# Side-chain swaps in a nanobody against a bacterial TRAM domain-containing protein

The target, a bacterial TRAM domain-containing protein: MARPRPEKQQEETKPAPAQPATRTVLSMQLRIGDRFSDETGAWEVVGRPYTTEGGKIVHARVQRVGQPASVEVRSWDAFKRISVRRATTEEGS

The starting nanobody, numbered sequentially along its chain: QVQLVESGGGLVQAGGSLRLSCAASGFTFDDPFLGWYRQAPGKEREFVAAIEWSGGSTYYADSVKGRFTISRDNAKNTVYLQMNSLKPEDTAVYYCAVIKPSYSGYGKSEFYWGQGTQVTVSS

Predicted structure:
């Protein structure tokens, strides 16, 4: 009697292959697709970050998760630590 | 009194290597970042690399990742930037920075800059 591989059938819709990992990054390391939360809700970076003030201030377009008309420019001190969820398997080694 | 003493810049052929040094003094470095920014003619100053002094975590701009390595010698209060596989687009004045992060959620980091050292990469 052959046992099927466990979980293959249960896992036809397997959990997303890469669960978003929470990590702490500096604001200057934000990437498009990063998600973060604050007291006003959950946000996603949707524009490539850039700097002003001689590299002291980071800017990026962000959008409330689930609200595509909510795009705004957010700014941070360049060395502000931000907890993000990054939804790829491209963590690097 | 803050003092930043940079060295190691120069002229090098593409594919070559240079090592920059920056001796920093006059600060408590238990919590600061030390790092490097660069500015090419006609361009904005841009982040290159930083190291968290206490924890040793390192951070790199995408354009230098895999080619540049930042390191520290805490006993000498010195940060290094090893630059390998240099390209003409790496040509810039490189500035050492000491960054004292704000401890409040709303404050700004303080940046203390060196005088800069020229790196020129010829093709």
């Amino acid at each position: 009697m052959a046992r099927p591989r466990p979980e293959k059938q249960q896992e036809e819709t397997k959990p997303a292959p890469a669960q978003p990992a929470t990590r702490t990054v500096l604001s200057m390391q934000l990437r498009i697709g990063d998600r973060f939360s604050d007291e006003t809700g959950a946000w996603e970076v949707v524009g490539r970050p850039y700097t002003t003030e001689g590299g002291k201030i980071v800017h990026a377009r962000v959008q409330r998760v689930g609200q595509p008309a909510s795009v705004e420019v957010r700014s941070w001190d360049a060395f502000k630590r931000i907890s993000v969820r990054r939804a790829t398997t491209e963590e690097g080694s | 009194q803050v003092q930043l003493v940079e060295s190691g810049g120069g002229l090098v052929q593409a594919g070559g290597s240079l090592r920059l040094s920056c001796a920093a003094s006059g600060f408590t470095f238990d919590d600061p970042f030390l790092g490097w920014y660069r500015q090419a003619p006609g361009k904005e100053r841009e982040f290159v690399a930083a190291i968290e002094w206490s924890g040793g975590s390192t951070y790199y701009a995408d354009s230098v990742k895999g080619r540049f390595t930042i390191s520290r010698d805490n006993a000498k209060n010195t940060v290094y930037l090893q630059m390998n596989s240099l390209k003409p687009e790496d040509t810039a004045v490189y500035y050492c920075a000491v960054i004292k992060p704000s401890y409040s959620g709303y404050g700004k980091s303080e940046f203390y800059w060196g005088q800069g050292t020229q790196v020129t990469v010829s093709s």

All structures and binding outcomes here are predictions from computed complexes, not measurements.

## Tyr59→Leu and Gly107→Thr

Consider Tyr59→Leu in the binder's CDR2 and Gly107→Thr in CDR3: together they lowered predicted affinity relative to the starting design, our initial template. Tyr59 had rested against the target's Leu26 and Gln29 and hydrogen-bonded to its Arg81, while Gly107 only grazed target Asp77. Leucine offers neither a ring nor a hydroxyl, and threonine restricts a backbone that glycine leaves flexible. The variant could not be placed reliably, and either swap might have been responsible.

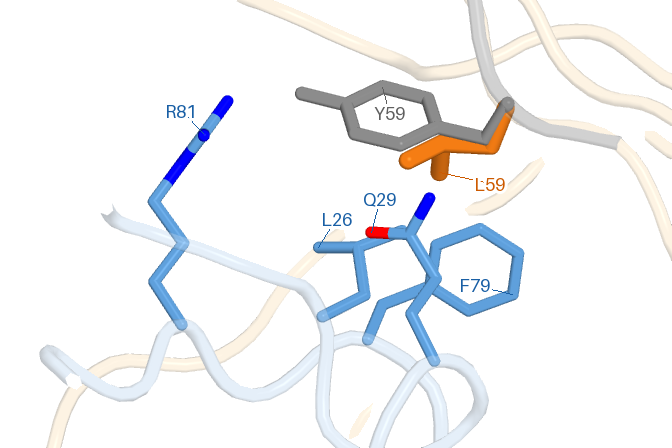
Tyr59→Leu overlaid on the template's pose, with the old side chain gray, the new one orange, and target Leu26, Gln29, Phe79 and Arg81 blue. In every panel, a dashed line is a polar contact in that particular model; the description keeps to bonds found in a majority of the models.

## Phe33→Met and Phe111→Ser

With Phe33→Met in CDR1 and Phe111→Ser in CDR3, predicted affinity fell sharply. Both rings had touched the target's Phe79, with Phe33 also meeting its Leu26 and Phe111 its Lys56. A flexible methionine and a small serine probably could not replace those broad surfaces, though the pose was too uncertain to tell.

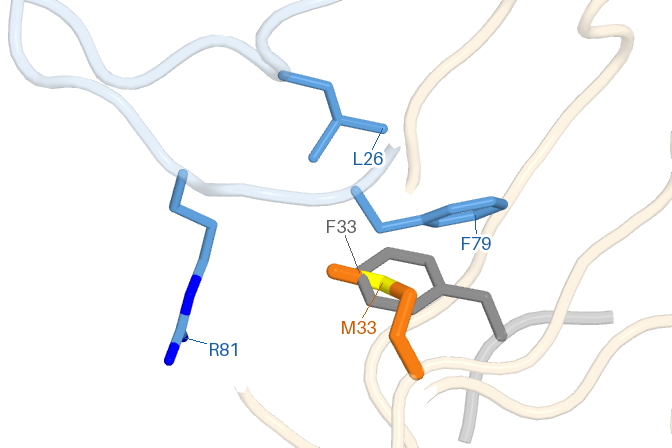
Phe33→Met beside target Leu26, Phe79 and Arg81.

## Tyr59→Asp and Phe111→Met

The variant with Tyr59→Asp and Phe111→Met showed much poorer modelled binding, with no dependable pose. Aspartate might seem a partner for the target's Arg81, but it is short and offers little surface to target Leu26. Methionine kept position 111 hydrophobic but gave up the flat face that had met target Phe79.

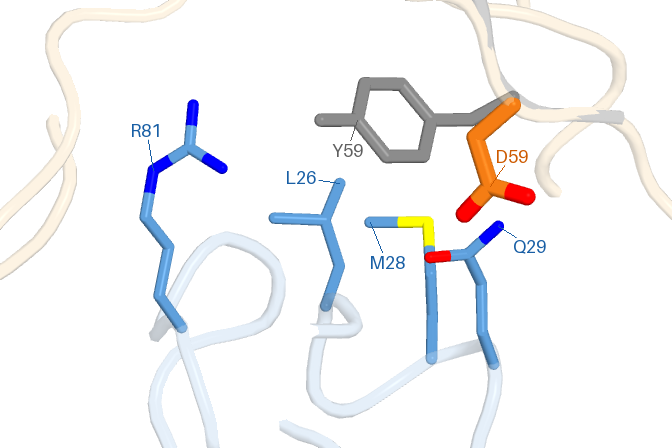
Tyr59→Asp overlaid on the template's pose, near target Leu26, Met28, Gln29 and Arg81.

## Tyr59→Arg and Ser109→Tyr

Pairing Tyr59→Arg with Ser109→Tyr in CDR3 seemed to hurt predicted binding badly. Ser109 had hydrogen-bonded to the target's Asp77 through both backbone and side chain, an arrangement a bulky tyrosine may not fit. Arginine at 59 could also repel target Arg81. Both ideas are inferences, since the binder found no convincing placement.

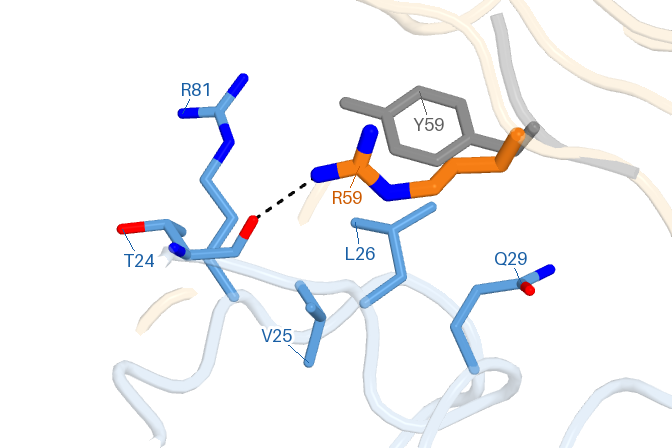
Tyr59→Arg near target Leu26, Gln29 and Arg81.

## Tyr59→Asn and Ser109→Gly

Carrying Tyr59→Asn and Ser109→Gly, the binder was predicted to hold the target far more loosely, and its position was again uncertain. Asparagine can hydrogen-bond but lacks tyrosine's reach and ring, while glycine removes the hydroxyl that met target Asp77. Neither adds charge or bulk, so losing the original contacts may have been enough.

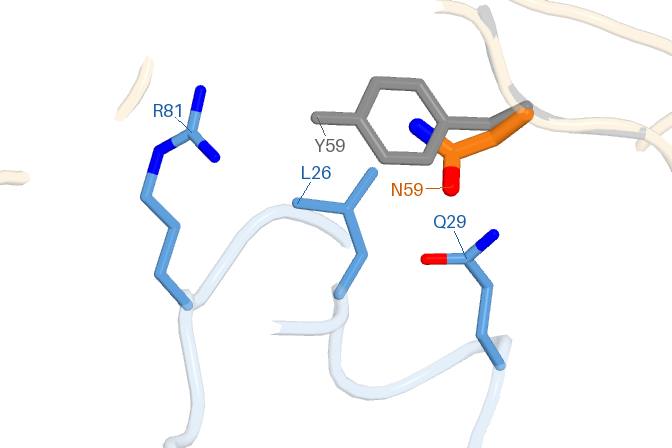
Tyr59→Asn overlaid on the template's pose, near target Leu26, Gln29 and Arg81.

## Lys108→Trp and Phe111→Val

Take Lys108→Trp and Phe111→Val, both in CDR3: computed affinity dropped far below the template's, and no trustworthy pose emerged. Lys108 had only brushed the target's Ile57 and Asp77, whereas Phe111 had lain against its Lys56 and Phe79. Losing that ring is a plausible cause, though the large tryptophan may also have disturbed the loop.

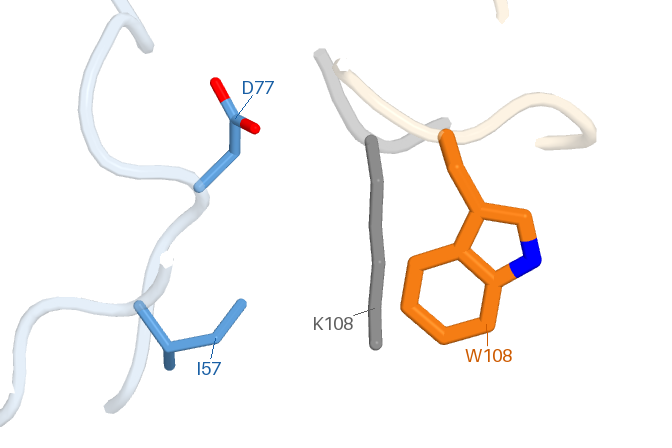
Lys108→Trp overlaid on the template's pose, near target Ile57 and Asp77.

## Phe33→Tyr and Ile99→Leu

As a result of Phe33→Tyr and Ile99→Leu in CDR3, predicted affinity decreased steeply. Both original residues had contacted the target's Phe79. The swaps look mild, one adding a hydroxyl and the other moving a branch point, but shape can matter greatly in a close fit. The unreliable pose left the cause open.

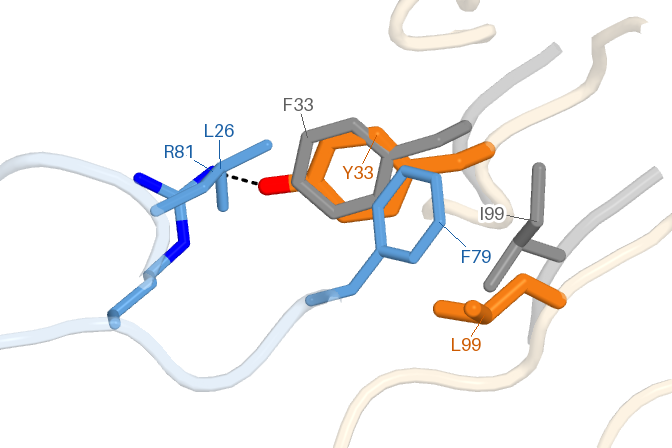
Phe33→Tyr and Ile99→Leu around target Leu26, Phe79 and Arg81.

## Phe33→Tyr and Gly105→Asp

The variant combining Phe33→Tyr with Gly105→Asp in CDR3 showed better predicted binding and became the template. Tyr33 kept the ring's contacts with target Leu26 and Phe79 and added a hydrogen bond to target Arg81. Gly105 had scarcely reached the target's Lys80, but the negatively charged Asp105 formed a salt bridge with it.

Elsewhere, binder Asp62 gained a salt bridge to target Arg48, and binder Tyr37 lost its hydrogen bond to the backbone of target Gly55. Neither swap can take sole credit, but the tolerance of Tyr33 here casts suspicion on Leu99 in the previous variant.

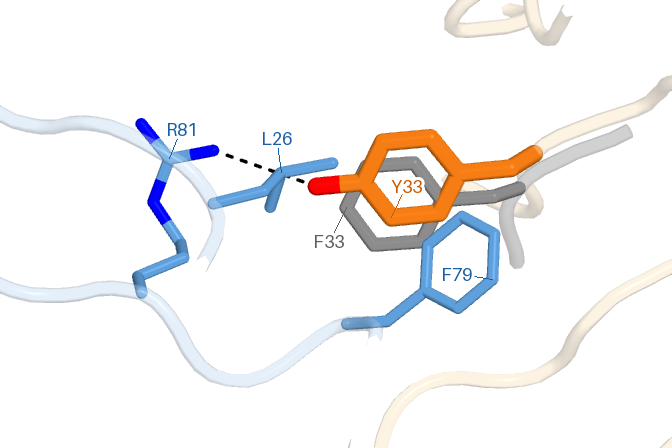
Phe33→Tyr beside target Leu26, Phe79 and Arg81.

## Tyr33→Phe and Ala50→Val

Tyr33→Phe together with Ala50→Val in CDR2 seemed to matter little for predicted binding, so the template stayed. Phe33 still met the target's Leu26 and Phe79 without the bond to its Arg81, and Val50 touched Phe79 as alanine had. Either the hydroxyl at 33 contributed little, or the larger valine made up for its loss.

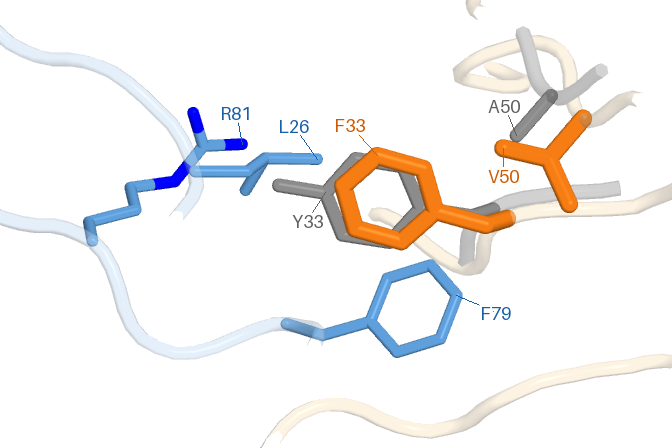
Tyr33→Phe and Ala50→Val around target Leu26, Phe79 and Arg81.

## Asp105→Tyr and Ser109→Lys

With Asp105→Tyr and Ser109→Lys, the binder was expected to bind much more weakly and had no well-defined placement. Tyrosine removed the charge that had paired with target Lys80. Lysine could in principle pair with target Asp77, but its long chain is probably a poor substitute for serine's short-range hydrogen bonding.

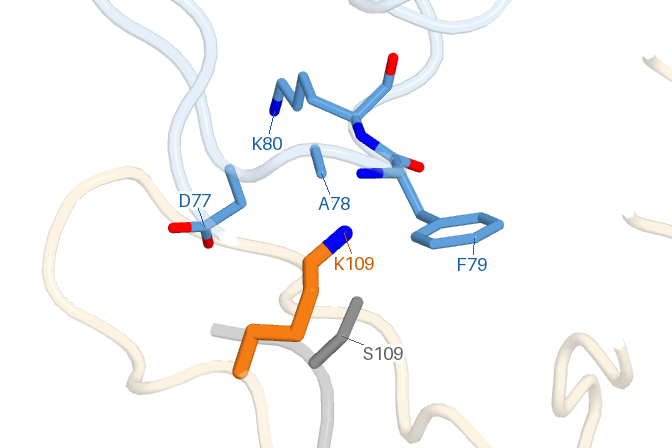
Ser109→Lys near target Asp77, Ala78, Phe79 and Lys80.

## Ile99→Val and Ser109→Tyr

Consider Ile99→Val with Ser109→Tyr: predicted affinity was greatly lowered. Val99 still touched the target's Phe79, and Tyr109 and framework Tyr37 now leaned on it too. However, position 109 lost its hydrogen bonds to target Asp77, and the salt bridges from binder Asp62 and Asp105 disappeared. Extra contact with Phe79 apparently could not offset those polar losses.

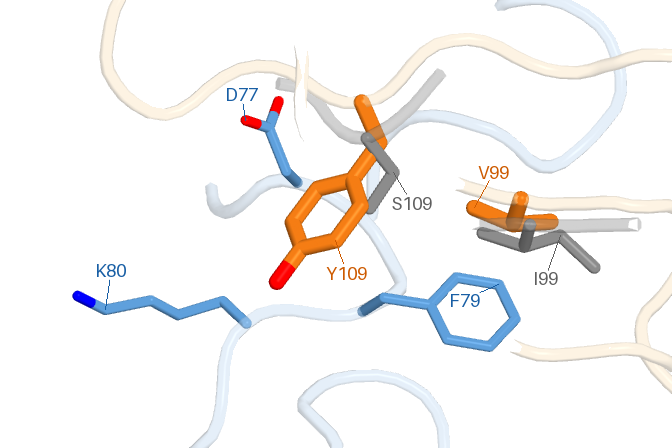
Ser109→Tyr and Ile99→Val near target Asp77, Phe79 and Lys80.

## Tyr33→Phe and Gly107→Phe

Following Tyr33→Phe and Gly107→Phe, modelled affinity decreased. Phe33 again kept target Leu26 and Phe79 but lost the bond to Arg81. Phe107 made no lasting contact, where glycine had skimmed target Asp77. Both variants replacing Gly107 fared worse, hinting that the loop prefers glycine there, though neither changed it alone.

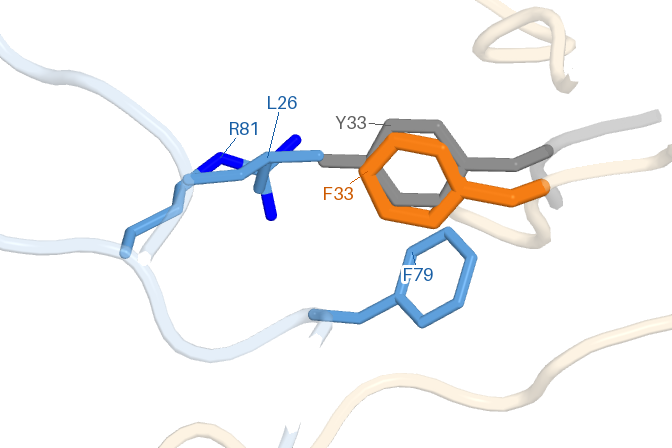
Tyr33→Phe beside target Leu26, Phe79 and Arg81.

## Tyr106→Asn and Phe111→Tyr

The variant with Tyr106→Asn and Phe111→Tyr, both in CDR3, showed better computed binding and became the template. Tyr111 lay against the target's Lys56 and Phe79 just as phenylalanine had, and position 106 had no consistent target contact before or after. Binder Tyr37 lost its contact with target Gly55. These contacts do not explain the gain, although, unlike earlier swaps at 111, this one preserved the ring.

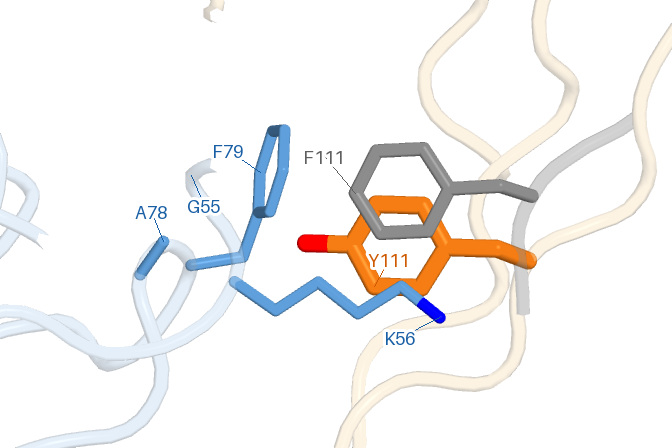
Phe111→Tyr beside target Gly55, Lys56, Ala78 and Phe79.

## Tyr33→Phe and Tyr59→Arg

Combining Tyr33→Phe with Tyr59→Arg appeared to harm predicted binding severely and left the pose unresolved. In this template, Tyr33 hydrogen-bonded to target Arg81, while Tyr59 only rested on target Leu26 and Gln29. Since Phe33 had been tolerated before, the loss of the ring at 59 was the likelier problem.

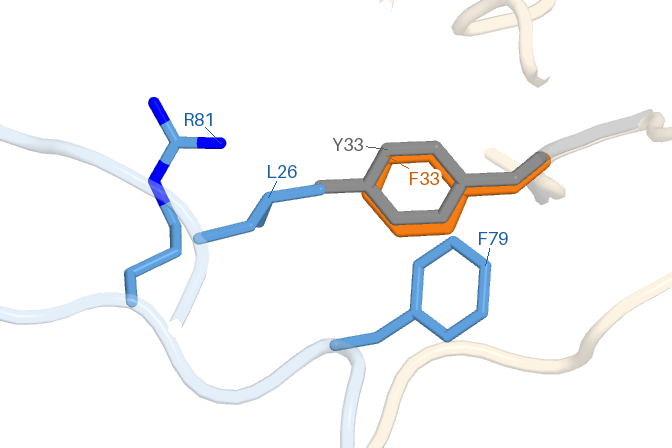
Tyr33→Phe overlaid on the template's pose, near target Leu26, Phe79 and Arg81.

## Tyr59→Arg and Tyr111→His

Given Tyr59→Arg and Tyr111→His, the binder was predicted to grip the target far less tightly and could not be positioned with confidence. Arginine again displaced the ring that met target Leu26 and Gln29. Histidine is aromatic, but smaller and more polar than tyrosine, so it may cover target Lys56 and Phe79 less well. Its own effect cannot be separated from arginine's.

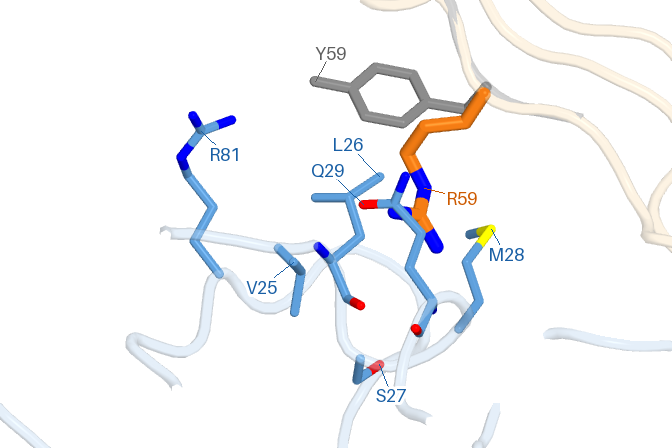
Tyr59→Arg overlaid on the template's pose, near target Leu26, Met28, Gln29 and Arg81.

## Tyr33→Ile and Ser104→Asn

Finally, Tyr33→Ile with Ser104→Asn in CDR3 left predicted affinity far below the template's. Ile33 still touched the target's Phe79 but lost both the contact with its Leu26 and the hydrogen bond to its Arg81. Neither residue at 104 engaged the target consistently, which points toward the missing ring at 33.

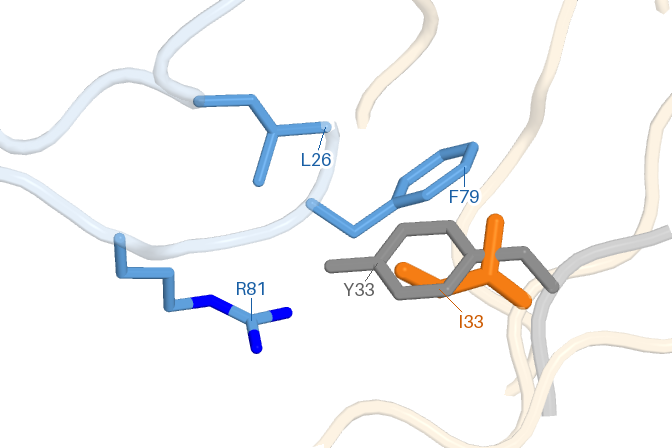
Tyr33→Ile beside target Leu26, Phe79 and Arg81.

## What this target wants from a binder

The best design carried Phe33→Tyr, Gly105→Asp, Tyr106→Asn and Phe111→Tyr, and was predicted to bind far better than the start, with moderate confidence in its interface.

Its sequence: QVQLVESGGGLVQAGGSLRLSCAASGFTFDDPYLGWYRQAPGKEREFVAAIEWSGGSTYYADSVKGRFTISRDNAKNTVYLQMNSLKPEDTAVYYCAVIKPSYSDNGKSEYYWGQGTQVTVSS

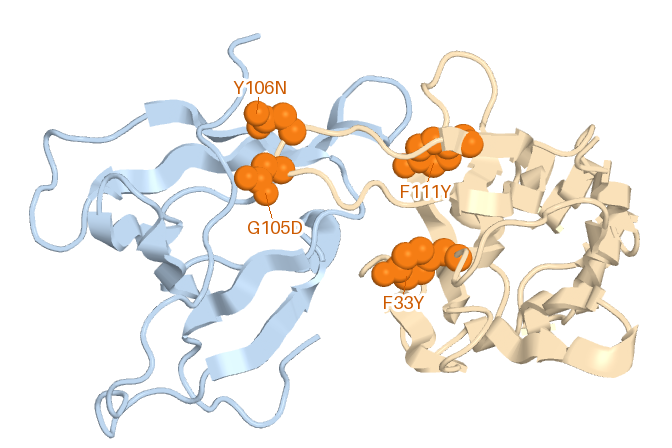
The final complex, with the target pale blue, the binder pale orange and side chains that differ from the start as orange spheres.

The predictions favor surrounding the target's Phe79 with hydrophobic side chains: a tyrosine or phenylalanine ring at binder positions 33 and 111, isoleucine at 99, and a small residue such as alanine or valine at 50. They also favor tyrosine at 59, against target Leu26 and Gln29. In the framework, binder Phe47 met target Met28, and binder Glu44 and Arg45 met target Gly54, though none of these was varied.

Among polar contacts, the models favor keeping binder Ser109 for target Asp77, and they retained the untested salt bridge from binder Glu52 to target Arg81. Aspartate at 105 arrived with an improvement, but its bridge to target Lys80 was not among the final design's main contacts, so its role is less certain.

The predictions argue against replacing Tyr59 or Ser109, giving up the six-membered rings at 33 and 111, reshaping Ile99, or adding bulk at Gly107. Because every swap came in a pair, these are patterns across variants rather than isolated effects.